Mutating a Helical Minibinder Against a DUF465 Protein

The target is a DUF465 domain-containing protein from Rhodobacterales, and the sequence used here may be one domain of it. Its site is a mostly helical surface bearing both nonpolar and charged side chains.

Target sequence: MTTTRMTKGNSASVQARIAALRTRHADLEAQIDNEHGRPLPSAGRLRALKARKLMLKDEMAYYDGVLRTLANLDSDSSRGAA

The 75-residue minibinder meets this surface with two helices.

Starting design: MSEKEELKEELRDPIKPLIQDIKGLIDKLAYIKSGAEKGEGPSKKEEAIIKILEGMIAHDLRIIRKIKKQMEELQ

Computed backbone of the complex, before any changes:
């Protein structure tokens, strides 16, 4: 009962985290595009923005794996609890 | 503000949400553990959830360390 509620709450929390990461990733893409369009783009800024974008991709992949683990726990609990 | 200082600020920006996420995860752990206050310990499913939450905290801490290292490289 409490455990089932915690699993669903944790999945929602992880999904919200992924959505926030996706928003940051899109913001970084916009910043990279904006820098590219400048008369004198900064190579240093572009490198830093692209490195952060890759870090966000790694974060999203990690939390996607967490969602799968939580889904497996919920599925096992549903089968076993019957 | 110089371009280098602007980049440092942008790198620092995700640290605050990560710390907030860690605090929320710690609160969730405390809630689950308070349910086990009778000395029986957590159930198998609660143990699995605890390990997941602890892993998320460790992962967020690793991200913060990577960001701080990247900021040091801009010094």
């Amino acid at each position: 009962m409490t455990t089932t509620r915690m699993t669903k709450g944790n999945s929602a929390s992880v999904q919200a985290r992924i959505a926030a990461l996706r928003t940051r990733h899109a913001d970084l893409e916009a910043q990279i595009d904006n820098e590219h369009g400048r008369p004198l783009p900064s190579a240093g800024r572009l490198r830093a923005l692209k490195a952060r974008k890759l870090m966000l991709k790694d974060e999203m992949a990690y939390y996607d794996g967490v969602l799968r683990t939580l889904a497996n726990l919920d599925s096992d609990s549903s089968r076993g609890a019957a | 503000m110089s371009e280098k200082e602007e980049l440092k600020e942008e790198l620092r920006d995700p640290i605050k949400p990560l710390i907030q996420d860690i605090k929320g995860l710690i609160d969730k752990l405390a809630y689950i553990k308070s349910g086990a206050e009778k000395g029986e310990g957590p159930s198998k499913k609660e143990e699995a959830i605890i390990k997941i939450l602890e892993g998320m905290i460790a992962h967020d801490l690793r991200i913060i360390r990577k960001i701080k290292k990247q900021m040091e490289e801009l010094q």

All structures and binding outcomes here are computed, not measured. Each round mutates the working design, meaning the best so far, and is compared with it.

1. The I52Y/D60W variant is predicted to bind the target far worse. Originally, binder Ile52 rests against target Thr69 and Leu70, and binder Asp60 hydrogen-bonds to target Tyr63. The variant cannot be placed reliably on the target. Either aromatic ring may be too bulky, but their effects cannot be separated, and both mutations are discarded.

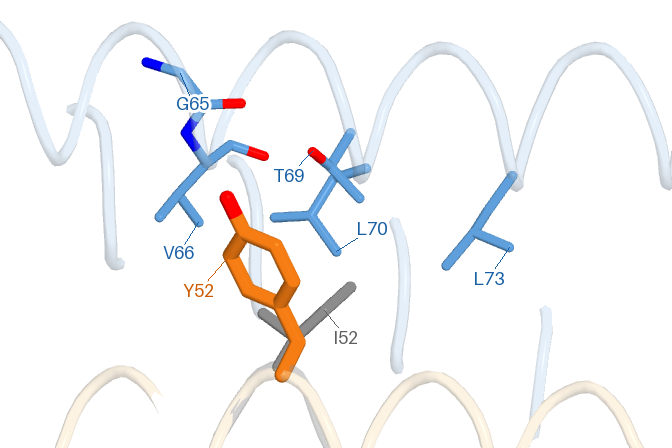
I52Y laid onto the earlier design's pose, with the old side chain gray, the new one orange, and target residues including Thr69 and Leu70 blue. Throughout, dashed lines are the polar contacts of just the one model drawn; the text goes by what most predictions agree on, which may be fewer bonds.

2. For I49M, the computed call is no difference. Binder Ile49 touches target Met6, whereas methionine reaches target Thr7, Asn10 and Leu70. This looks like an even trade of packing, and isoleucine stays.

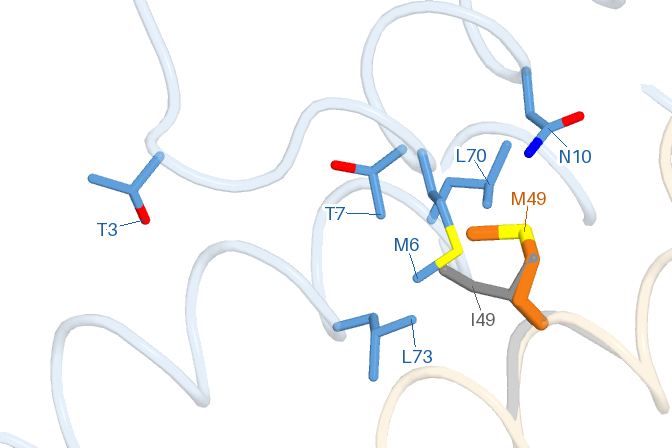
I49M with target Met6, Thr7, Asn10 and Leu70.

3. L11M has essentially no modelled effect on binding. Binder Leu11 lies against target Arg52, while methionine finds no lasting partner, suggesting that this contact contributes little. Leucine is retained.

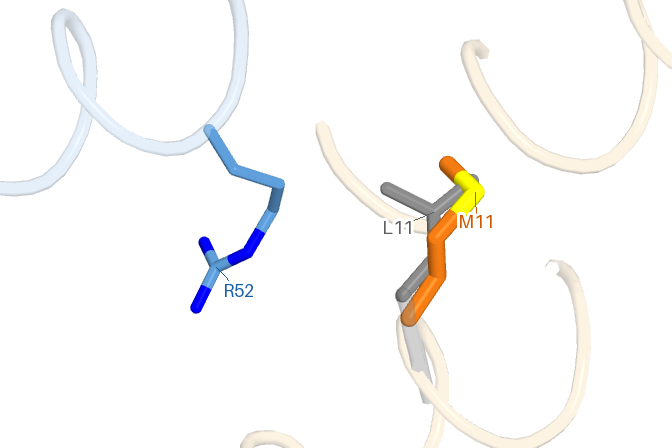
L11M beside target Arg52.

4. H59Q in the binder is predicted to strengthen binding greatly. Histidine contacts target Glu59 and Tyr62, and of these glutamine keeps only Tyr62. Farther along helix 2, binder Lys66 now meets target Met55, and binder Gln70 hydrogen-bonds to the backbone of target Ala48. Binder Glu10, Lys45 and Met56 lose their respective contacts with target Arg52, Ser77 and Val66. A flexible amide may let the helix settle better than a rigid ring does. H59Q enters the working design.

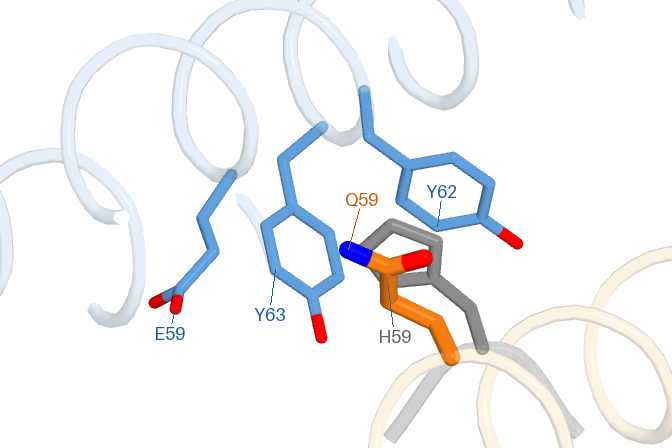
H59Q with target Glu59, Tyr62 and Tyr63.

5. The L25F/I49S variant is expected to bind far worse. Binder Leu25 only grazes target Arg17, and binder Ile49 now sits loosely near target Met6, Leu73 and their neighbors. Such light contacts do not explain why the variant has no dependable placement. Added bulk or lost nonpolar surface might disturb the binder's own packing. Neither mutation is kept.

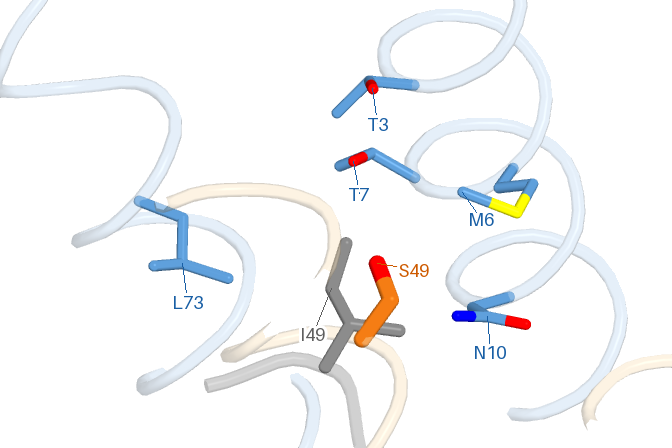
I49S with target Thr3, Met6, Asn10 and Leu73.

6. For P14D/K45L, the prediction is better binding. Binder Pro14 scarcely reaches target Arg24 and Arg52, whereas aspartate packs against them and forms salt bridges. Binder Leu45 preserves lysine's packing with target Thr3 and Leu73 but gives up a salt bridge to target Asp74. Binder Lys28, Met56 and Ile67 also gain contacts with target Ser13, Val66 and Arg52, respectively. A carboxylate between arginines is a plausible benefit, although this round alone cannot assign credit. Both mutations are carried forward.

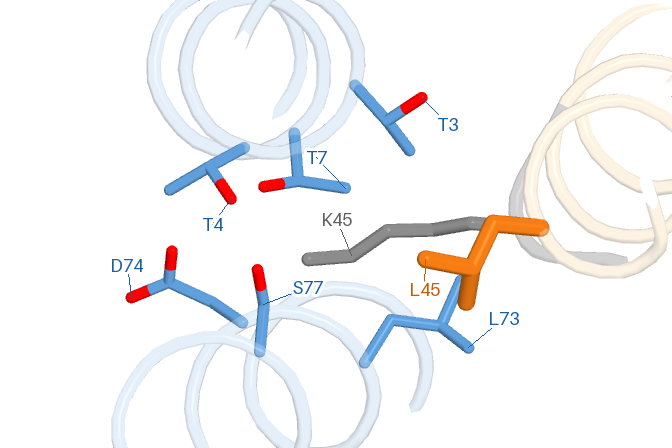
K45L with target Thr3, Leu73 and Asp74.

7. E3D/D14E is modelled as unfavorable for binding. Binder Glu3 hydrogen-bonds to target Ser42 and leans on target Arg45, but the shorter aspartate holds no stable contact. Binder Glu14 keeps the salt bridges of Asp14 while losing its packing against target Arg24. The contacts that binder Lys28, Met56 and Ile67 gained in round 6 also disappear. Since charge is unchanged, side-chain length probably matters at one or both positions. The pair is dropped.

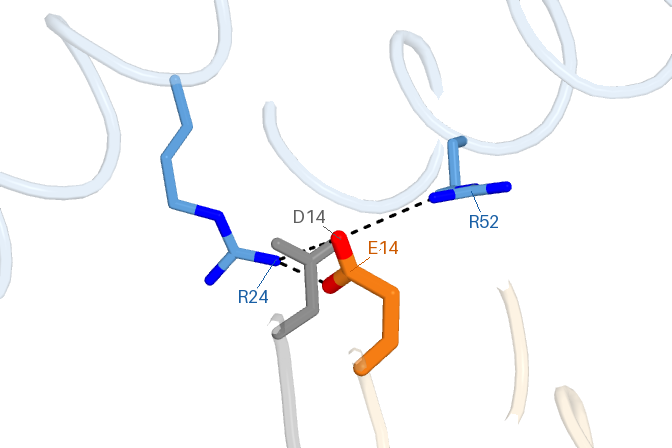
D14E with target Arg24 and Arg52.

8. P17Y/L18W in the binder weakens predicted binding. The original residues only brush target Arg17, whereas tyrosine lies against target Arg24 and tryptophan against target Leu21 and Glu59. New polar contacts appear elsewhere, but packing is lost between binder Glu3 and target Arg45, and from binder Asp14 and Ile67 to target Arg52. Binder Asp60 also approaches the like-charged target Glu59. The large rings may displace more useful interactions, and neither is kept.

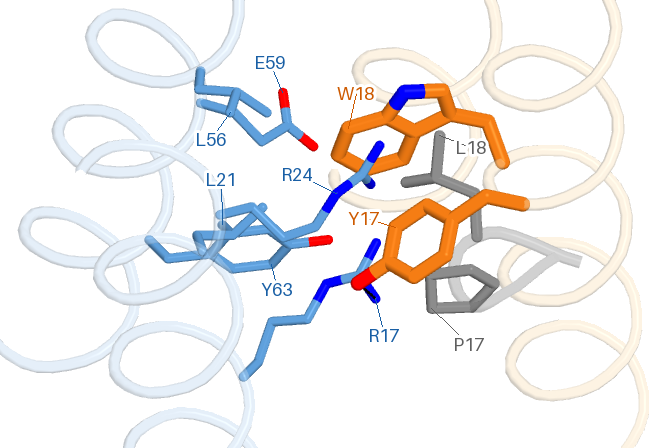
P17Y/L18W with target Arg17, Leu21, Arg24 and Glu59.

9. The G55I variant is computed to bind far worse. Binder Gly55 makes a backbone hydrogen bond with target Tyr62, and with isoleucine no trustworthy complex emerges. A branched side chain probably blocks the close approach that glycine permits. Glycine remains.

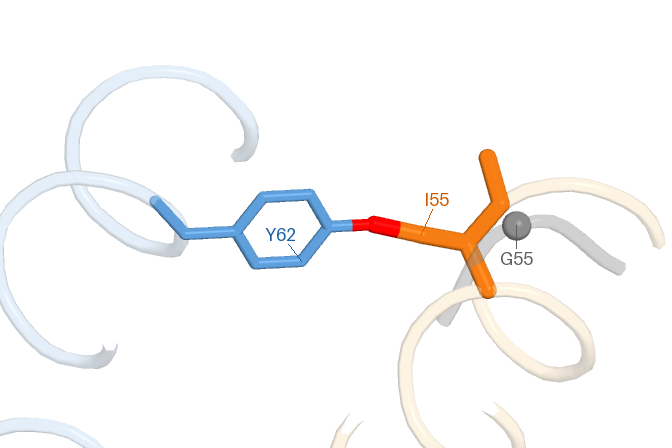
G55I beside target Tyr62.

10. For L18D, the modelled call is no difference. Binder Leu18 hardly contacts target Arg17, while aspartate forms a salt bridge with it. However, binder Asp18 and Asp60 now lie near target Glu59, so repulsion may cancel the gain. The working design is unchanged.

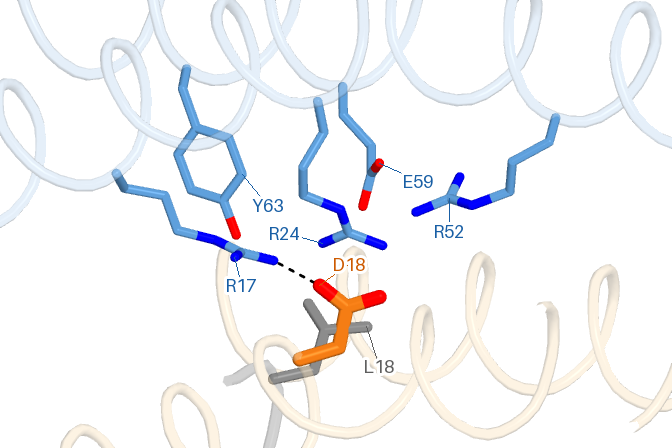
L18D with target Arg17 and Glu59.

11. D60L is predicted to be strongly unfavorable for binding. The hydrogen bond from binder Asp60 to target Tyr63 is lost, and leucine only skims target Glu59 and Tyr63. This polar contact appears important, and its loss could also account for round 1. Aspartate stays.

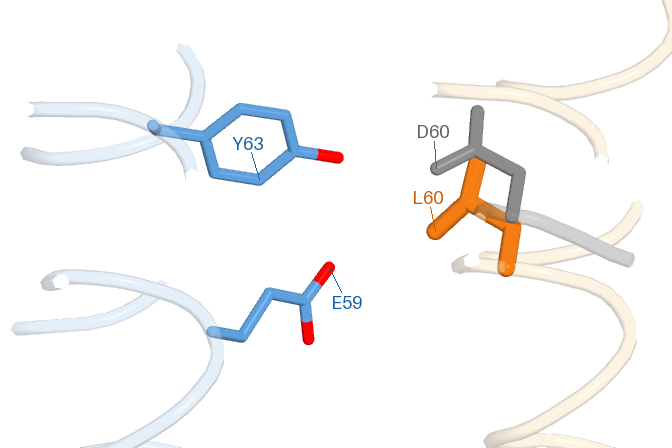
D60L with target Glu59 and Tyr63.

12. K28L in the binder leaves computed binding about as it is. Binder Lys28 hydrogen-bonds to target Asn10 and Ser13, whereas leucine has no persistent contact. These bonds may be worth little because water can satisfy the same groups. The mutation is not adopted.

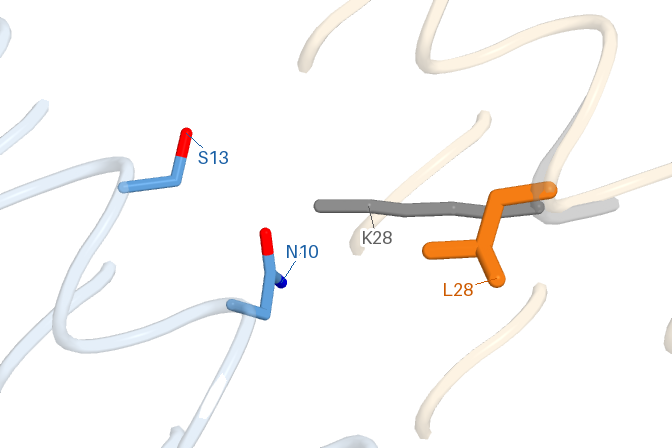
K28L with target Asn10 and Ser13.

13. The E10Q variant is predicted to bind better. Binder Glu10 forms a salt bridge with target Arg24, while glutamine hydrogen-bonds to target Arg24 and Gln31. Binder Glu6 also gains a salt bridge to target Arg45, and binder Met56 gains packing against target Tyr62. An amide both donates and accepts hydrogen bonds, which may suit this mixed polar patch better than a carboxylate. E10Q joins the working design.

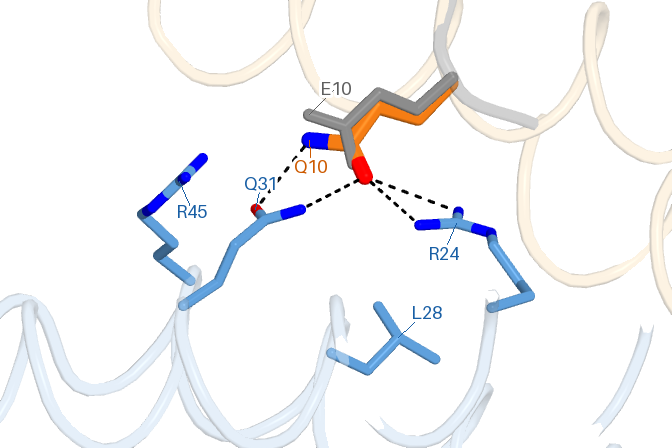
E10Q with target Arg24, Leu28, Gln31 and Arg45.

14. For D21L, the expected result is no difference in binding. Binder Asp21 makes only glancing contact with target Arg17 and Tyr63, and leucine settles against that arginine. The added packing may merely replace a weak charge attraction. Aspartate is retained.

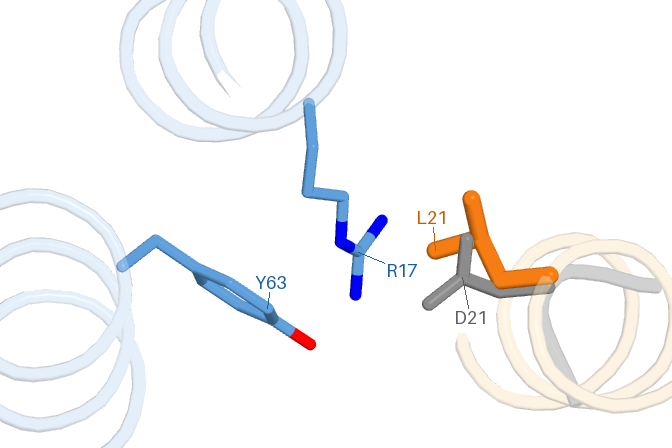
D21L with target Arg17 and Tyr63.

15. I67L has no appreciable predicted effect on binding. Like binder Ile67, leucine touches target Arg52, and it also reaches target Met55. Binder Leu7 gains contact with target Ala48, while binder Met56 loses its packing against target Tyr62. The changes seem to balance, and isoleucine stays.

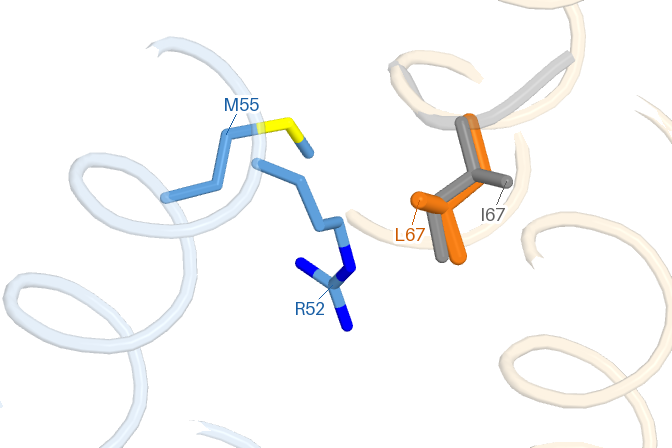
I67L with target Arg52 and Met55.

16. L45K in the binder leaves modelled binding much the same. The restored lysine keeps leucine's contacts with target Thr3 and Leu73 and adds target Ser77. Because reversing K45L costs little, at least in this background, P14D probably supplies the gain in round 6. The working design keeps leucine.

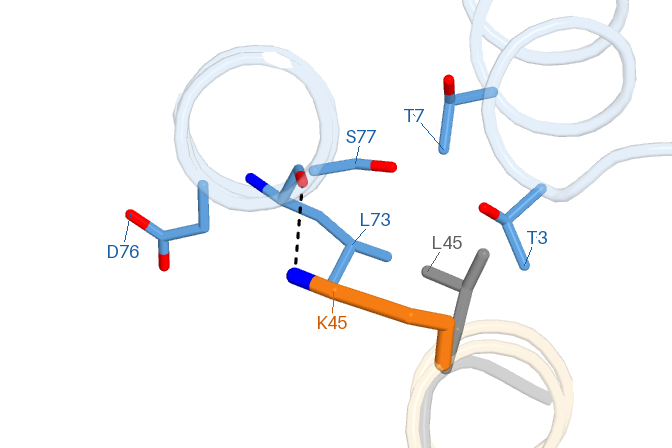
L45K with target Thr3, Leu73 and Ser77.

17. The L11F variant is predicted to bind about equally well. Phenylalanine rests against target Arg52 just as binder Leu11 does. Together with round 3, this suggests a position that tolerates various nonpolar side chains. Leucine remains.

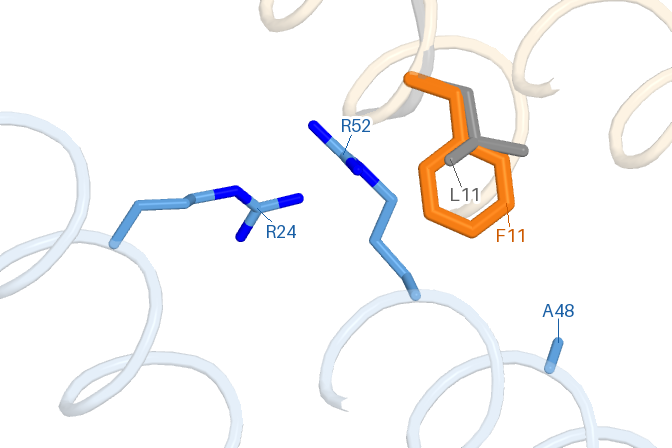
L11F with target Arg24, Ala48 and Arg52.

The best design overall is E10Q/P14D/K45L/H59Q. It has a confidently modelled interface and is predicted to bind far better than the starting design.

Final design: MSEKEELKEQLRDDIKPLIQDIKGLIDKLAYIKSGAEKGEGPSKLEEAIIKILEGMIAQDLRIIRKIKKQMEELQ

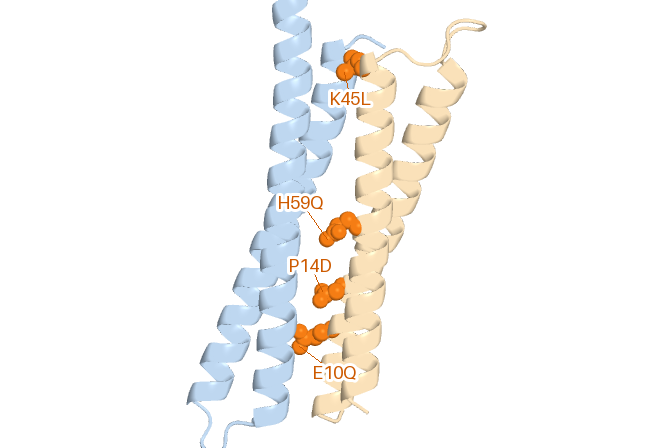
The final complex, with the target pale blue, the binder pale orange and the side chains that differ from the start as orange spheres.

On binder helix 1, the predictions favor polar groups matched to the target's arginine-rich patch: a short acid at position 14 for target Arg24 and Arg52, and a neutral amide at position 10 for target Arg24 and Gln31. On helix 2, they favor glutamine over histidine at position 59 and glycine at position 55, both against target Tyr62, with aspartate at position 60 to hydrogen-bond to target Tyr63. Binder Ile52 and Met56 supply nonpolar packing around target Val66, Thr69 and Leu70, although neither is tested alone. Binder positions 11, 21, 28, 45 and 67 tolerate the alternatives tried.

The predictions disfavor a bulky replacement for binder Gly55 and a nonpolar one for binder Asp60. With less certainty, because the mutations come in pairs, they also disfavor aromatic rings at binder positions 17, 18, 25 and 52, serine at 49, and changes in acid length at 3 and 14. Added contacts alone do not ensure better predicted binding, which seems to depend on side chains that fit without disturbing the rest of the interface.